# Designing a minibinder for a bacterial HIT domain protein

The target is a bacterial protein with a HIT (histidine triad) domain. Its site combines a largely nonpolar patch around the N-terminal helix, neighbouring loops and a polar pocket containing histidines.

Target sequence: MDVVTIFEKIIKKEIPAEIVFENHNVLAFKDISPQASTHVLFIHKEKSTNINEMIEKNPTQISDIFKAIKEFTELEGIDQHGFRVVTNCGARAGQSVFYTHFHLLSGESFGNFGRA

The starting binder, 67 residues long: PSAEDYELVLQLFGMHFEGRIDPEAREEAVAKIEEAIARGDVEEILRIFRENGAPPQYIEILEEILQ

Structure prediction before any mutation:
Amino acid sequence: MDVVTIFEKIIKKEIPAEIVFENHNVLAFKDISPQASTHVLFIHKEKSTNINEMIEKNPTQISDIFKAIKEFTELEGIDQHGFRVVTNCGARAGQSVFYTHFHLLSGESFGNFGRA
Amino acid sequence: PSAEDYELVLQLFGMHFEGRIDPEAREEAVAKIEEAIARGDVEEILRIFRENGAPPQYIEILEEILQ
Repeated sequence: MDVVTIFEKIIKKEIPAEIVFENHNVLAFKDISPQASTHVLFIHKEKSTNINEMIEKNPTQISDIFKAIKEFTELEGIDQHGFRVVTNCGARAGQSVFYTHFHLLSGESFGNFGRA
Repeated sequence: PSAEDYELVLQLFGMHFEGRIDPEAREEAVAKIEEAIARGDVEEILRIFRENGAPPQYIEILEEILQ
């Protein structure tokens, strides 16, 4: 946690992002390079590096994230179309910012889970 | 641009590639951008982002970070 991440800058409003949902614990904003019609990143305002660290530090954060996802998808009607939630743990899994984040993807027919 | 600024550039570049499947293309592109950073070559950094399909919004953010 020694390196300042771009998501910390976004939380502090130091780098712009298109925020689509926010509550006390959670911030959600559009991915600038979307890979689906809906591509939103959900982050907890308490920093952790990845999902395993998040659970180790405070597993209540998982509930905060998924309650926020539930609320957002219901408000936007996304729950009726279906969606995928992805979190990558570690660089080899494709994690690019070492601040735990959850991709919400919708509006597409999504392909395979792992192998191209 | 400070060391922190260049670190944010690398993170922003990585975000563009997260979930994309070609790890060799990612590794090659990251190496190029690290070389440009070592030279302080801001124009090359921007060119690499454009060549890799980064939307105009990325370029705007990069210009603010790298000023």

All structures and outcomes here are predictions from a model, and none has been checked by experiment. Each candidate makes one or more mutations in the binder and is compared with the best design so far, from which it is built.

1. What does Gly19Glu do at a loop position that only grazes target Gln35? It gives a poorer predicted binder and is dropped. Glu19 rests against Gln35, but binder Glu18 loses its packing with target Gln95 and Ser96 and its hydrogen bond to the Ser96 backbone. A second acid, or the loss of glycine's flexibility, may unsettle this neighbour.

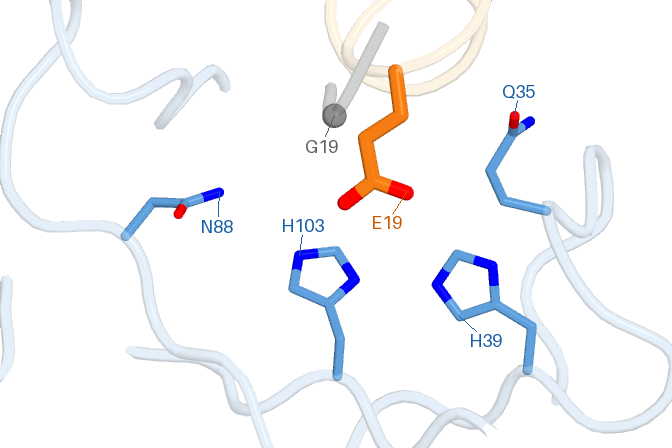
Gly19Glu, with the old residue in gray, the new one in orange, and target Gln35, His39, Asn88 and His103 in blue. Here and below, any dashes link polar atoms that lie close in one sampled model; the text goes by what most predictions agree on, which may be fewer bonds.

2. How does Gln11Leu fare, given that this helix 1 glutamine hydrogen-bonds to the backbone of target Val4 and Ile6 and touches Thr5? It is expected to hurt badly and is discarded. The binder can no longer be placed reliably, probably because leucine cannot satisfy the backbone groups that the amide pairs with.

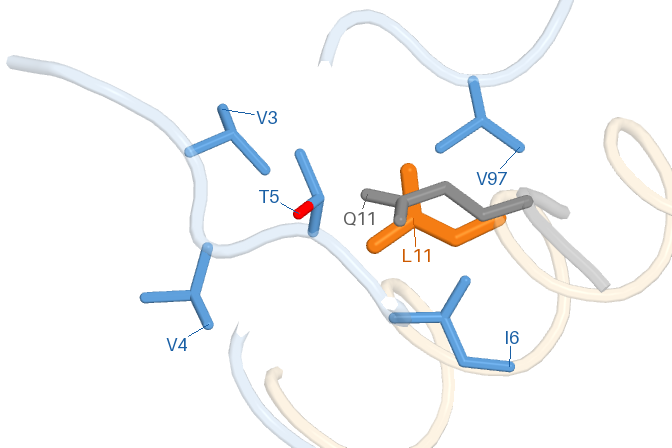
Gln11Leu beside target Val3, Val4, Thr5, Ile6 and Val97.

3. What follows from Glu7Asn + Glu28Arg, when Glu7 lies against target Val3 and Glu28, in helix 2, has no lasting contact? Predicted binding is about the same, so the starting design stays. Asn7 only brushes target Val3 and Val4, and Arg28 finds no partner, suggesting that the Glu7 contact matters little.

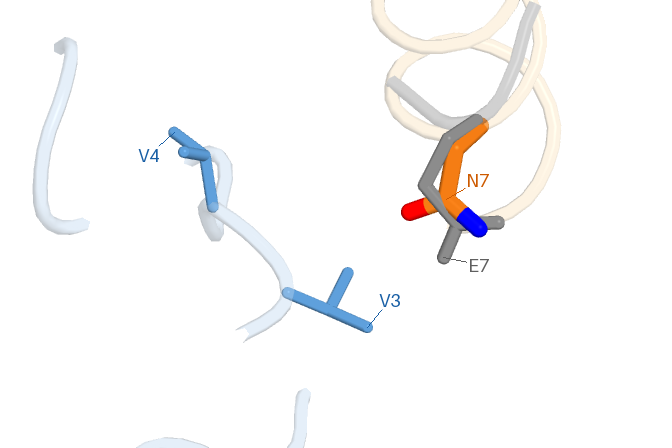
Glu7Asn near target Val3 and Val4.

4. Binder Leu8, in helix 1, sits against target Ile6 and Lys9, while loop residue Glu18 hydrogen-bonds to target Asn88, Ser96, His101 and His103. What comes of Leu8Arg + Glu18Tyr? The candidate is a far poorer predicted binder and is set aside. It has no dependable pose. Either a charge on the nonpolar patch or a bulky ring in the pocket could be responsible.

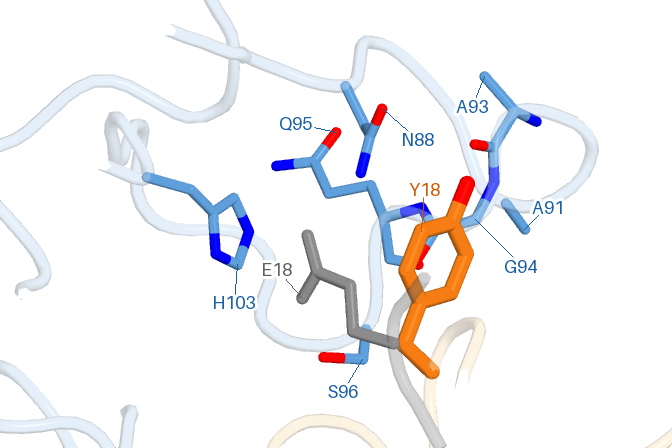
Glu18Tyr overlaid on the earlier design's pose, among target Asn88, Gly94, Gln95, Ser96 and His103.

5. What about Glu64Leu, at a helix 4 position with no consistent target contact? It is expected to help and is carried forward. Leu64 meets target Ile15, and binder Leu8 adds contact with target Thr5, although binder Arg20 loses its hydrogen bond to target Ser33. Leucine probably extends the nonpolar interface, covering an isoleucine that glutamate suits poorly.

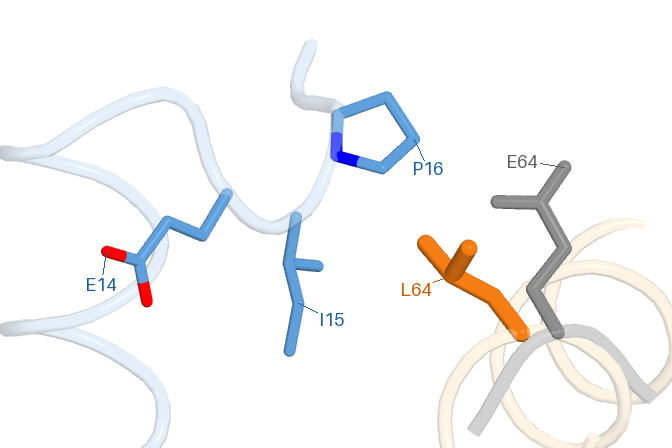
Glu64Leu with target Glu14, Ile15 and Pro16.

6. In helix 1, Leu8 touches target Thr5, Ile6 and Lys9, Gln11 bonds to the target backbone, and Leu12 leans on target Ile6. How does Leu8Val + Gln11Lys + Leu12Tyr compare? It is a much poorer predicted binder and is not kept. No reliable complex emerges. Losing Gln11 may be enough, as in candidate 2, though resizing both leucines could add to the damage.

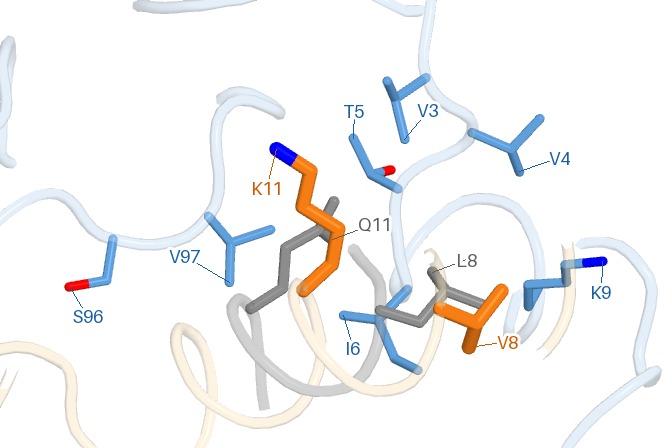
Gln11Lys and Leu8Val facing target Val4, Thr5, Ile6 and Lys9.

7. Binder Glu4 touches target Val4 and forms a salt bridge with Lys9, Leu8 covers the adjacent patch, and Glu18 occupies the pocket. What is the effect of Glu4Val + Leu8Phe + Glu18Lys? The set is expected to hurt severely and is rejected. The binder's placement becomes uncertain. Lysine cannot accept hydrogen bonds as Glu18 does, which is a plausible cause, but the other mutations may share the blame.

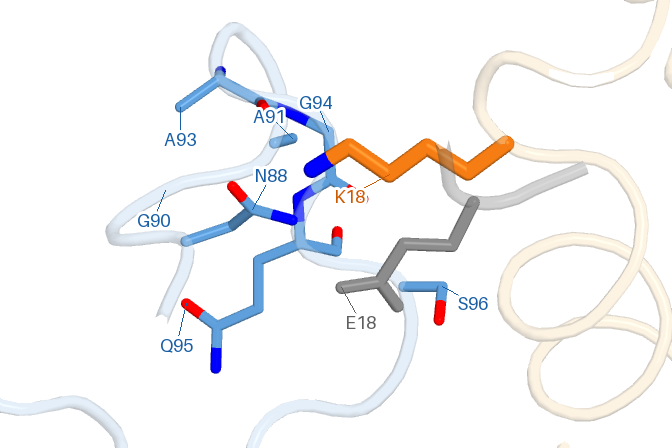
Glu18Lys superimposed on the earlier design's pose, near target Asn88, Gly94, Gln95 and Ser96.

8. What happens with Gln11Leu + Arg20Gln, which replaces the backbone-bonding glutamine and a loop arginine resting on target Gln35? The result is a far poorer predicted binder, and it is dropped. There is no trustworthy pose. Gln11Leu does this alone, so little can be learned about Arg20Gln.

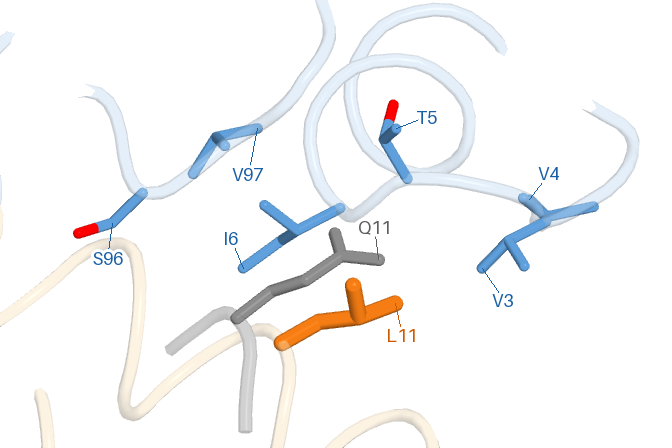
Gln11Leu with target Val4, Thr5, Ile6, Ser96 and Val97.

9. Binder Leu46, in helix 3, has no regular target partner, and Tyr58, in helix 4, contacts target Ile32. Where does Leu46Lys + Tyr58Phe lead? It yields a better predicted binder, and both mutations join Glu64Leu. Phe58 lies across target Ile32 and Ser33, while Lys46 stays out of the interface. Binder Met15 and Leu64 pick up target Ile6 and Pro16 respectively, and Arg20 regains its bond to target Ser33, though binder Gln57 leaves target Ile32. A ring without a hydroxyl may suit this surface better, but neither mutation is tested alone.

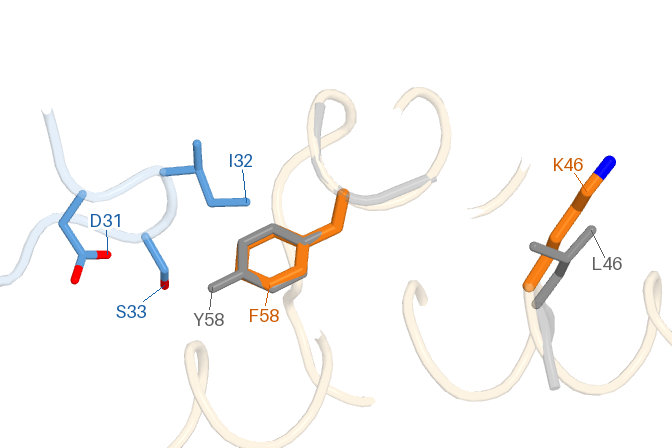
Tyr58Phe and Leu46Lys, shown with target Asp31, Ile32 and Ser33.

10. How does Glu7Met + Leu8Ala + Glu18Leu turn out, replacing residues that meet target Val3, the Ile6 patch and the pocket, respectively? It is expected to hurt greatly and goes no further. The model finds no convincing placement. Leucine offers none of Glu18's side-chain hydrogen bonds and alanine covers less surface than Leu8, so both may contribute.

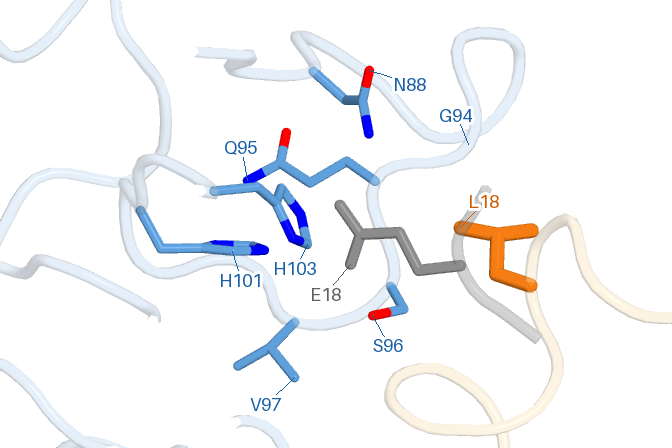
Glu18Leu placed on the earlier design's pose, with target Asn88, Ser96, His101 and His103.

11. Target Ser33 hydrogen-bonds to His16 in the binder's helix 1 and touches its loop residue Pro55, while binder Leu8 meets target Thr5, Ile6 and Lys9. What does Leu8Phe + His16Arg + Pro55Leu do? It makes a much poorer predicted binder and is discarded. Phe8 keeps the old contacts and adds target Val4, but Arg16 hardly reaches Ser33 and Leu55 only skims target Ile32. Binder Arg20 also loses its Ser33 bond, and Glu4 and Met15 lose packing with target Val4 and Ile6 respectively. The loosened hold around Ser33 is a likely cause, though no single mutation can be blamed.

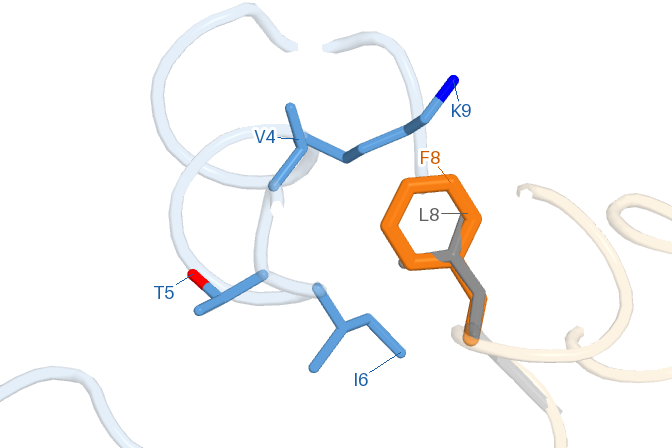
Leu8Phe beside target Val4, Thr5, Ile6 and Lys9.

12. Binder Glu7 touches target Val3, whereas Ile21 in the loop and Pro23 in helix 2 have no persistent contacts. What results from Glu7Asn + Ile21Gly + Pro23Leu? Together they are expected to help, and all three are kept. Asn7 just grazes target Val3 and Val4 and the other two still lack partners, so the contacts do not explain the gain.

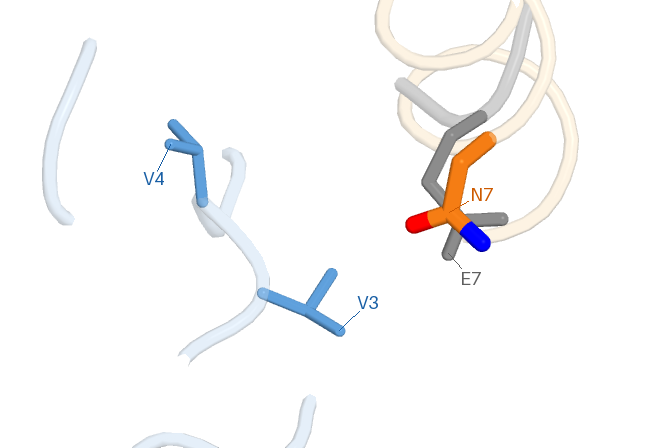
Glu7Asn alongside target Val3 and Val4.

13. What does Glu18Met do alone, replacing the carboxylate bonded to target Asn88, Ser96, His101 and His103? This candidate is a far poorer predicted binder, so Glu18 stays. Met18 merely rests on target His103, and binder Pro55 loses contact with target Ser33. The pocket appears to need hydrogen-bonding groups, which a nonpolar chain of similar length cannot supply.

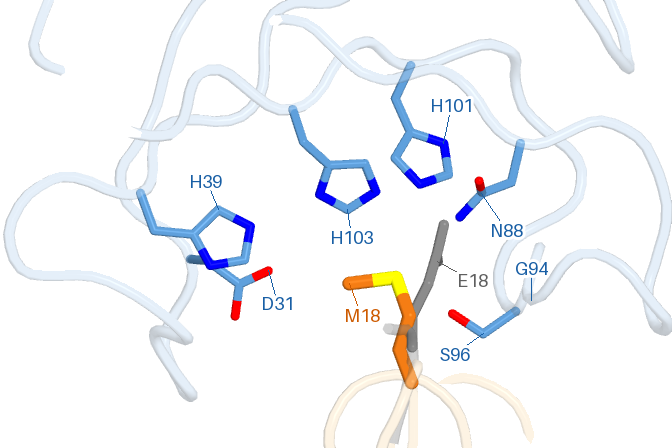
Glu18Met among target Asn88, Ser96, His101 and His103.

14. Binder Ala3 in helix 1 and Ile48 in helix 3 lack stable contacts, and Gly19 scarcely meets target Gln35. How does Ala3Glu + Gly19Met + Ile48Val fare? It is expected neither to help nor to hurt appreciably, and is not adopted. Only Met19 engages the target, at His39, Val86 and His103. Meanwhile the backbone of binder Glu18 loses its bond to target Gln35, and Arg20 loses its bond to the target Ser33 backbone, perhaps cancelling the gain.

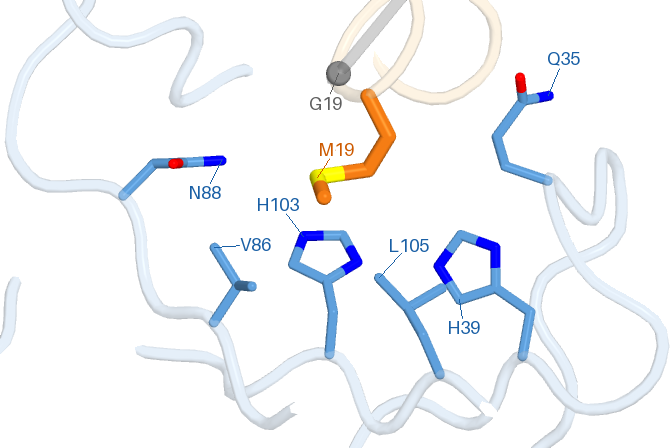
Gly19Met with target Gln35, His39, Val86 and His103.

15. What about Gly21Ile + Ile61Tyr, when Gly21 has no lasting contact and Ile61, in helix 4, lightly brushes target Ile15, Pro16 and Ile32? The pair is expected to hurt and is dropped. Tyr61 nevertheless settles against all three and bonds to the Pro16 backbone. The backbone of binder Gly14 gains a bond to target Ser96, and Leu64 touches target Ile15, while Ile21 finds no partner. These contacts do not account for the loss, which might come from undoing Ile21Gly or from accommodating the larger ring.

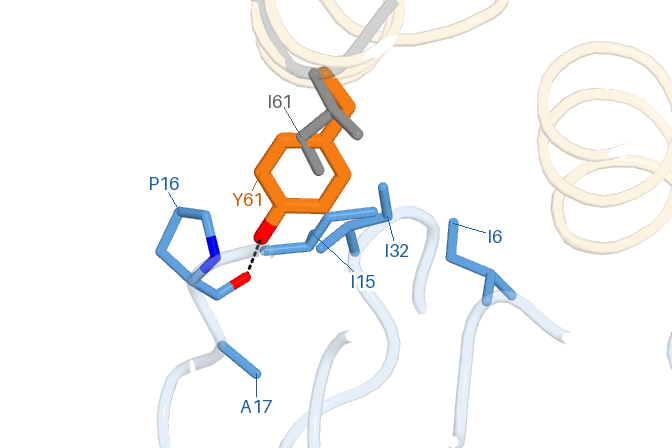
Ile61Tyr near target Ile15, Pro16, Ala17 and Ile32.

16. What does Gly19Met do by itself, where glycine makes only glancing contact with target Gln35? It gives a roughly equal predicted binder, and the best design so far stands. Met19 nestles against target Gln35, His39, Val86 and His103, and binder Arg26 touches target Gly94 and bonds to its backbone. The same Glu18 and Arg20 bonds disappear as in candidate 14, again suggesting a trade of hydrogen bonds for packing.

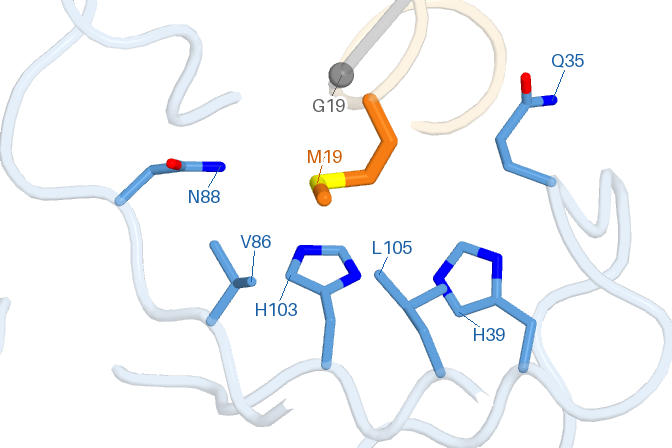
Gly19Met amid target Gln35, His39, Val86, Asn88, His103 and Leu105.

The best design overall is candidate 12, which carries Glu7Asn + Ile21Gly + Pro23Leu + Leu46Lys + Tyr58Phe + Glu64Leu. It is a far better predicted binder than the start, and its interface is modelled with confidence.

Final sequence: PSAEDYNLVLQLFGMHFEGRGDLEAREEAVAKIEEAIARGDVEEIKRIFRENGAPPQFIEILELILQ

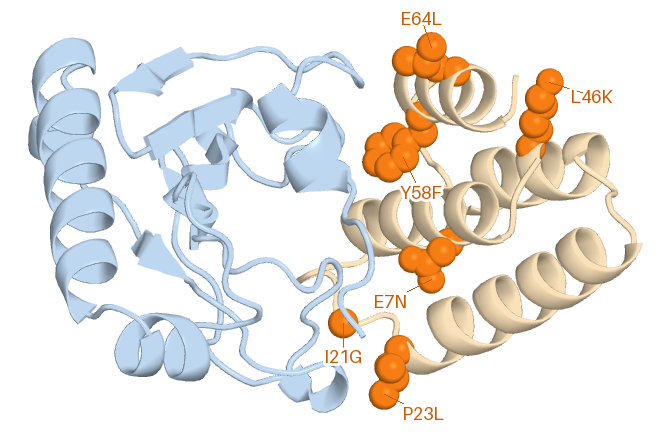
The final complex, with the target in pale blue, the binder in pale orange and side chains that differ from the start as orange spheres.

The predictions most clearly favor two polar anchors on the binder: a glutamate at 18, bonding to target Asn88, Ser96, His101 and His103, and a glutamine at 11, pairing with the backbone of target Val4 and Ile6. Nonpolar Leu8, Leu12 and Met15 cover target Ile6, Glu4 pairs with target Lys9, and His16, Arg20 and Pro55 surround target Ser33, although none of these is tested singly. In helix 4, the predictions favor leucine at 64, beside target Ile15 and Pro16, and phenylalanine at 58 against target Ile32, the latter supported only together with Leu46Lys.

They argue against nonpolar replacements for either anchor, combinations that strip the bonds to target Ser33, and glutamate at binder position 19, where glycine and methionine do about equally well. Extra contacts alone do not ensure better predicted binding, particularly when they cost existing hydrogen bonds.